The target is the thioredoxin-like protein YtpP from Candidatus Izimaplasma.

Target sequence: MNLKKLKNLKEFYDVVETEEKVVIYFSTTFCPDCVILNPYLRVLEKDFRDYNFYGCNRDRFIDLAKHLEIYGVPSFLVFEKGEETGRLVNKLRKSYIEVKTFIDSTITK

Starting nanobody binder, numbered sequentially along the chain: QVQLVESGGGLVQAGGSLRLSCAVSGRGFDIFDMGWFRQAPGKEREFVAGITPITGRTYVADSAKGRFTISRDNAKNSVYLQMDSLKPEDTALYYCAAGVLFGLRMLRNQGKFKYWGQGTQVTVSS

In silico complex, binder last:
Amino acid sequence: MNLKKLKNLKEFYDVVETEEKVVIYFSTTFCPDCVILNPYLRVLEKDFRDYNFYGCNRDRFIDLAKHLEIYGVPSFLVFEKGEETGRLVNKLRKSYIEVKTFIDSTITK
Amino acid sequence: QVQLVESGGGLVQAGGSLRLSCAVSGRGFDIFDMGWFRQAPGKEREFVAGITPITGRTYVADSAKGRFTISRDNAKNSVYLQMDSLKPEDTALYYCAAGVLFGLRMLRNQGKFKYWGQGTQVTVSS
């Protein structure tokens, strides 16, 4: 994974609560659909320069992921000013275009 | 399986104090946002106070501000509502709620809380 990885719950909450625009990318160590998406994560970061992207290993954050209902990976949560503004959560493979379109849809004008 | 059990309710005279407790069993207490809600007869359930996990930020409804204090004790997996200067209009069934919400203002949103207790009755007499 090429993104900054969240190390623990404190960092997760610090990032989500204090940063203005955040994308959390949920993955696991053994995730073929995540591997396919990985090369495009840097492109997504450039597409959304005002968002800070973080990786979160679902297996290391299993209780949090369970209660957030992150049932599958790869999955994305978007936060603005400490509030969730959107989620793309399922077990299906996701293309770069699907993820870009999702994140675009969370932006309020 | 997460279970919430409230205690500490009762009958108290106006101006008095009560301390409600909510014991949380099961995994995940340390990541839960916790809230207290209340429902008076014939009224909708309303937000009273909430507290975030990890950072411990609190939010108290305007009707209880300055009188009620929420706190948490992660060692005992418990959340408390200290209620001072009680008024007859505080009479209600008080519920503890738990969930993972993100956002201090989201604590007011009862629909975001996944787990609920059965409630403890608080009755404030004149």

All structures and outcomes here are computed predictions, not measurements.

## Step 1: I54V

Ile54, in the binder's CDR2 loop, rests against Lys10 and Tyr13 on a target helix. Shortening it to valine is predicted to be tolerated, with no clear gain. Valine reaches both residues, which probably explains the tie. The starting design remains the best so far.

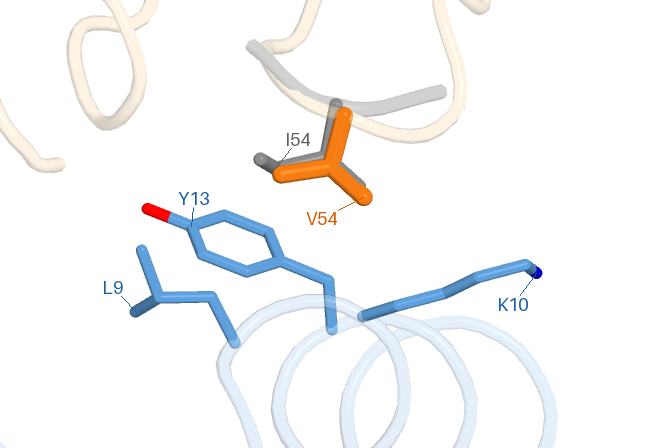
I54V beside target Leu9, Lys10 and Tyr13, with the old side chain gray, the new one orange and the target blue. Dashes in these pictures mark polar contacts in a single prediction; the text counts only contacts that most of the models share.

## Step 2: F102L

Phe102 in CDR3 nestles among the target's Phe12, Tyr13, Val16, Leu68 and Phe79. Leucine here is predicted to leave binding about unchanged. It loses Val16 but keeps the others, suggesting that this hydrophobic patch does not require an aromatic ring. Phe102 stays.

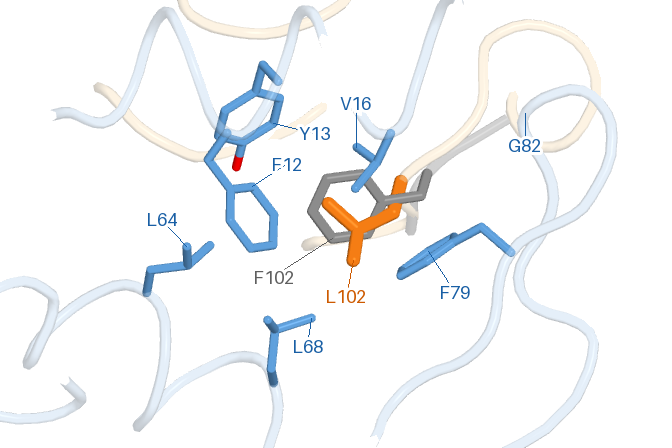
F102L among target residues including Phe12, Tyr13, Val16, Leu68 and Phe79.

## Step 3: D30E and I31V

In CDR1, Asp30 grazes target Leu9. Ile31 lies against Leu9, Asp63, Leu64 and His67 and hydrogen-bonds to Tyr13 through its backbone. Together, the substitutions are predicted to boost binding, giving a new best design so far.

Val31 keeps Leu9, Leu64 and the hydrogen bond, while binder Arg27 gains a backbone hydrogen bond to His67. The loop may settle better around the smaller valine, despite Glu30 sitting near the like-charged Asp63. This step cannot apportion the credit.

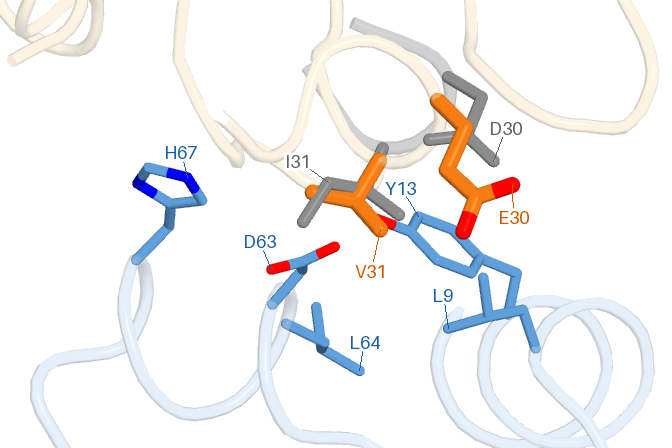
D30E and I31V with target Leu9, Tyr13, Asp63, Leu64 and His67.

## Step 4: F32Y and Y115H

Phe32 in CDR1 and Tyr115 in CDR3 both lean on target His67, and Tyr115 also hydrogen-bonds to it. The double substitution is predicted to be severely damaging and is dropped. No reliable binding arrangement emerges. An added hydroxyl or a shorter ring could each disturb the fit around His67, but neither can be singled out.

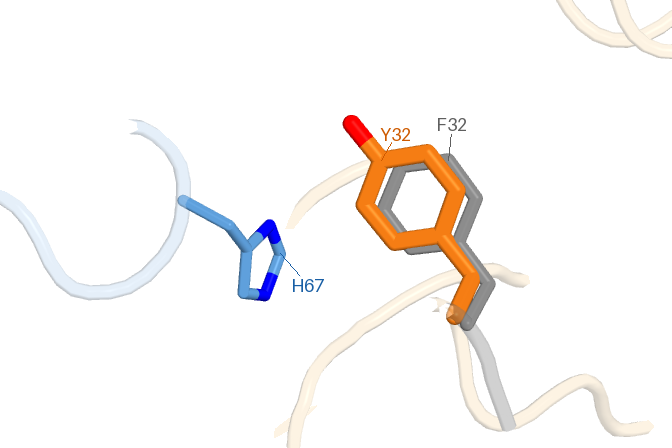
F32Y next to target His67.

## Step 5: L101K

Leu101 in CDR3 has no consistent contact with the target. With lysine there, the design is expected to be a much weaker binder, and it is discarded. The complex can no longer be modelled with confidence, so contacts offer no explanation. Perhaps the leucine supports the loop that presents its neighbours, Val100 and Phe102.

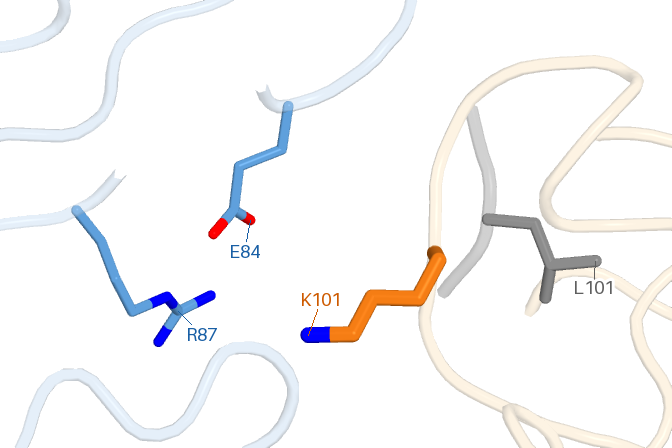
L101K with target Glu84 and Arg87.

## Step 6: T55S

Thr55 in CDR2 initially hydrogen-bonded to target Glu17, but has no stable contact in the best design so far. Serine is predicted to be advantageous and is carried forward. It makes no lasting contact either, and binder Arg105 loses its salt bridge to target Glu83, so the contacts do not account for the gain.

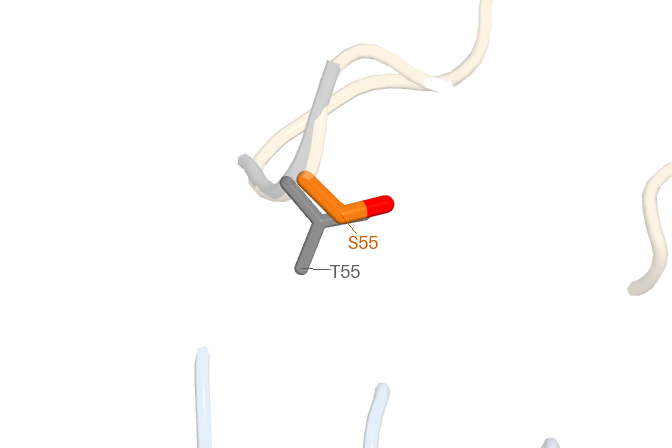
T55S, with no target residue close enough to draw.

## Step 7: E30D and S55T

These substitutions restore two starting residues. Binder Glu30 currently lies against target Leu9 and near Asp63, while Ser55 makes no regular contact. The pair is predicted to diminish binding and is not kept. Asp30 falls away from the target, and Thr55 only brushes Asp14 and Glu17. Losing the Leu9 contact may matter, though either reversal could contribute.

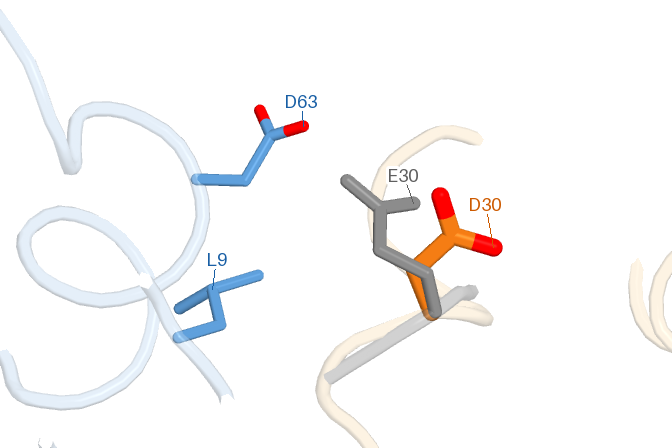
E30D near target Leu9 and Asp63.

## Step 8: I54L

Binder Ile54 now touches target Leu9 as well as Lys10 and Tyr13. Its isomer leucine is expected to make a weaker binder, so isoleucine stays. The same three partners remain. Isoleucine, which branches closer to the backbone, may simply fit this helix surface better.

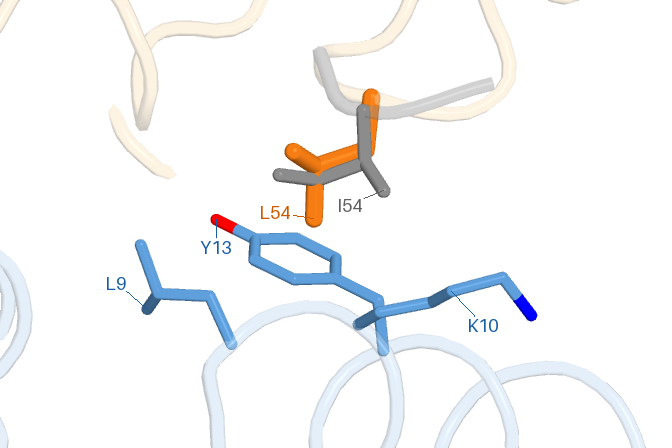
I54L against target Leu9, Lys10 and Tyr13.

## Step 9: R27M

Arg27 in CDR1 lies along target Asp63 and forms a salt bridge with it, while its backbone hydrogen-bonds to His67. Methionine is predicted to be damaging and is set aside. Only the backbone bond survives. Methionine is long and flexible but uncharged, so losing the pairing with Asp63 is the likely cost.

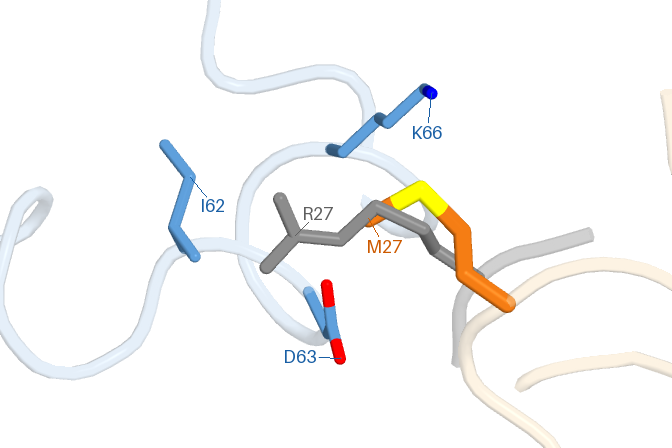
R27M with target Ile62, Asp63 and Lys66.

## Step 10: R27Y and G28Y

Tyrosines replace both binder Arg27, the partner of target Asp63 and His67, and Gly28, which skims those same residues. The prediction is that binding diminishes sharply, and the pair is dropped. No dependable model of the complex results. Tyrosine cannot form the salt bridge, and a ring in place of glycine may crowd or stiffen the loop, but these effects are not separable here.

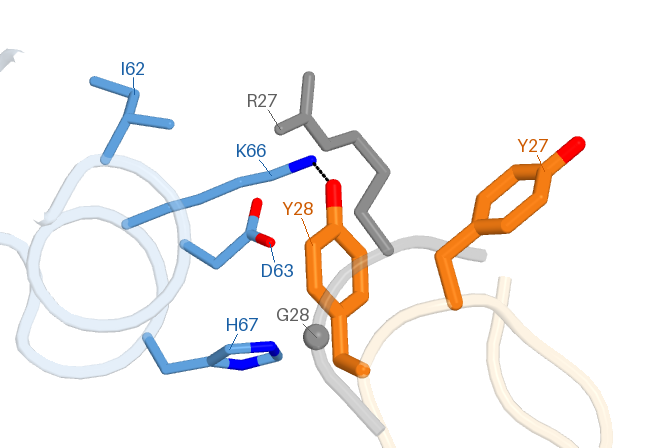
R27Y and G28Y near target Ile62, Asp63, Lys66 and His67.

## Step 11: P53A

Pro53 in CDR2 sits against target Tyr13. The alanine variant is expected to be a stronger binder and becomes the best design so far. Ala53 keeps the Tyr13 contact, and Gly103 in CDR3 gains a backbone hydrogen bond to target Glu17. Removing proline's rigid ring may let the loops settle more closely against this helix.

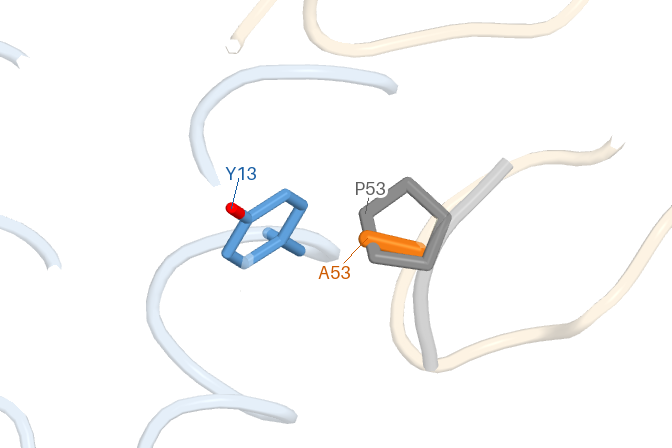
P53A beside target Tyr13.

## Step 12: F32L

Binder Phe32 rests on target His67. Substituting leucine is predicted to diminish binding, so phenylalanine is retained. Leucine still reaches His67, and binder Glu30 is no longer close to Asp63, which ought to ease repulsion. The contacts thus give no clear reason, though a flat aromatic ring may suit histidine better.

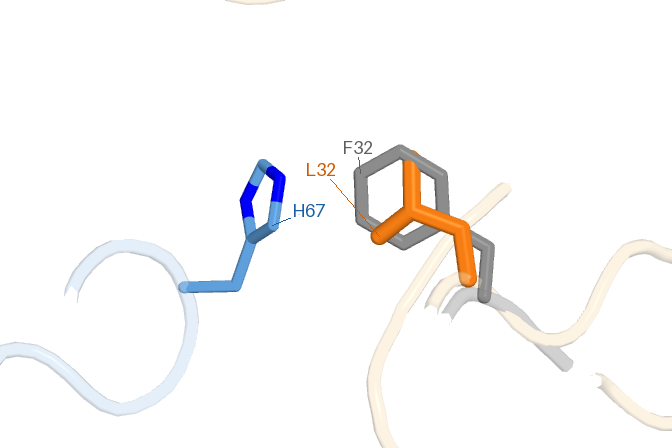
F32L against target His67.

## Step 13: I54V

Valine is tried again at binder position 54, where isoleucine touches target Leu9, Lys10 and Tyr13. This time it is predicted to be damaging and is not adopted. All three partners persist, but the revised loop may depend more on isoleucine's extra carbon. A substitution tolerated in one background can carry a cost in another.

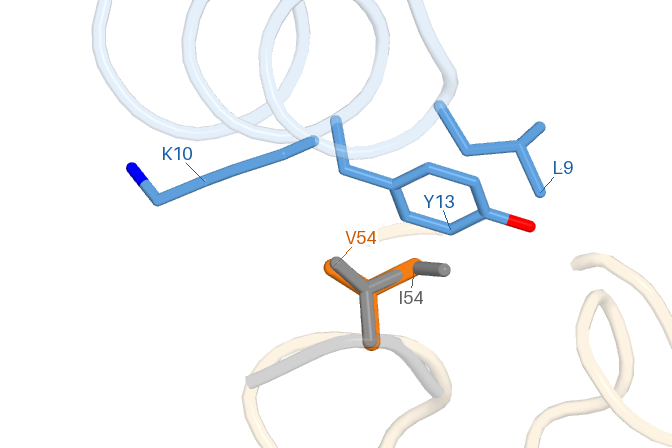
I54V with target Leu9, Lys10 and Tyr13.

## Step 14: I54V and G103S

The same substitution of Ile54, which covers target Leu9, Lys10 and Tyr13, is paired with one at binder Gly103, whose backbone bonds to Glu17. A weaker binder is expected, and neither is kept. Val54 retains its partners, while Ser103 loses the hydrogen bond and only grazes Glu17. Since valine alone is already unfavorable, serine's share is uncertain.

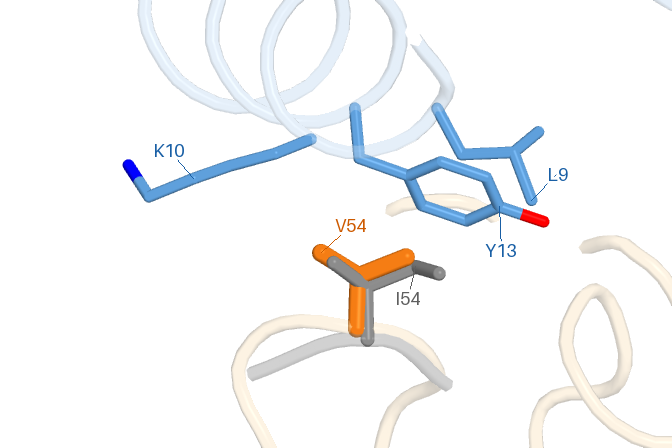
I54V next to target Leu9, Lys10 and Tyr13.

## Step 15: E30D

Binder Glu30, touching target Leu9 and close to Asp63, is now shortened on its own. This is predicted to diminish binding, so Glu30 stays. Aspartate remains near the like charge but loses Leu9. Glutamate's extra methylene probably supplies useful nonpolar contact, consistent with steps 3 and 7.

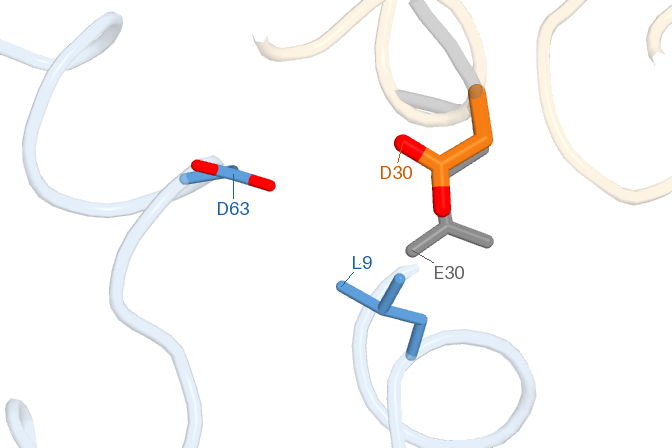
E30D beside target Leu9 and Asp63.

## Step 16: A53H and R105E

Binder Ala53 touches target Tyr13, and Arg105 in CDR3 hydrogen-bonds to the backbone of target Lys81. The combination is predicted to be highly damaging and is discarded.

His53 keeps Tyr13 and adds a hydrogen bond to Glu17, and binder Val31 picks up Asp63. However, binder Ile54 loses Tyr13, and Glu105 has no lasting contact. Histidine may displace its neighbour, while glutamate cannot donate arginine's hydrogen bond. Either could be responsible.

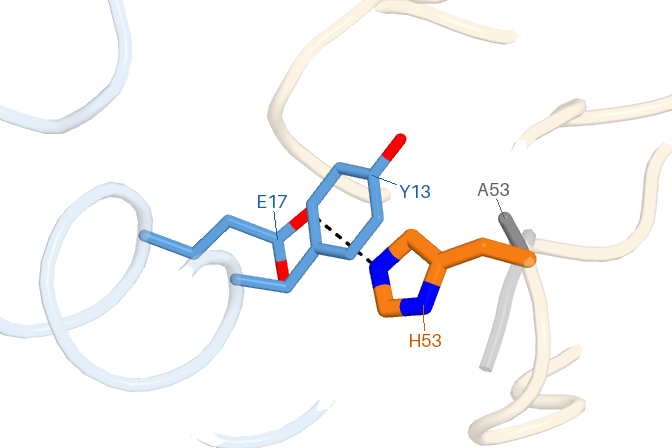
A53H with target Tyr13 and Glu17.

## The final design

The best design overall comes from step 11 and carries D30E, I31V, T55S and P53A. It is expected to be a much stronger binder than the start, although its modelled interface is only moderately confident.

Final sequence: QVQLVESGGGLVQAGGSLRLSCAVSGRGFEVFDMGWFRQAPGKEREFVAGITAISGRTYVADSAKGRFTISRDNAKNSVYLQMDSLKPEDTALYYCAAGVLFGLRMLRNQGKFKYWGQGTQVTVSS

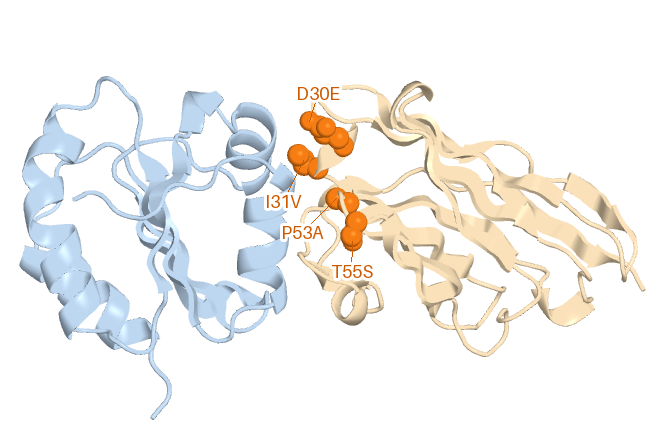
The final complex, with the target pale blue, the binder pale orange and side chains that differ from the start as orange spheres.

## What this target wants

The predictions favor hydrophobic coverage of the target's helices. Binder Phe102 occupies the patch around Phe12, Tyr13, Val16, Leu68 and Phe79, where leucine was also tolerated in the starting design. Val31 covers Leu9 and Leu64, and Val100, never varied, touches Leu64 and Leu68. Against Tyr13, the preference is for a small alanine at binder position 53 and isoleucine at 54, with serine favored at 55 for unclear reasons.

Around this core, the models favor a positive Arg27 opposite target Asp63, a Glu30 long enough to reach Leu9, and an aromatic Phe32 on His67. Binder Tyr115, Gly103 and Arg105 hydrogen-bond to target His67, Glu17 and Lys81 respectively, and Lys114 pairs with Glu69, though none was changed alone.

The predictions argue against removing the charge at binder position 27, shortening 30, reshaping 54 or putting lysine at 101. They also disfavor bulkier residues at 28 and 53 and more polar rings at 32 and 115, but that evidence comes only from paired substitutions.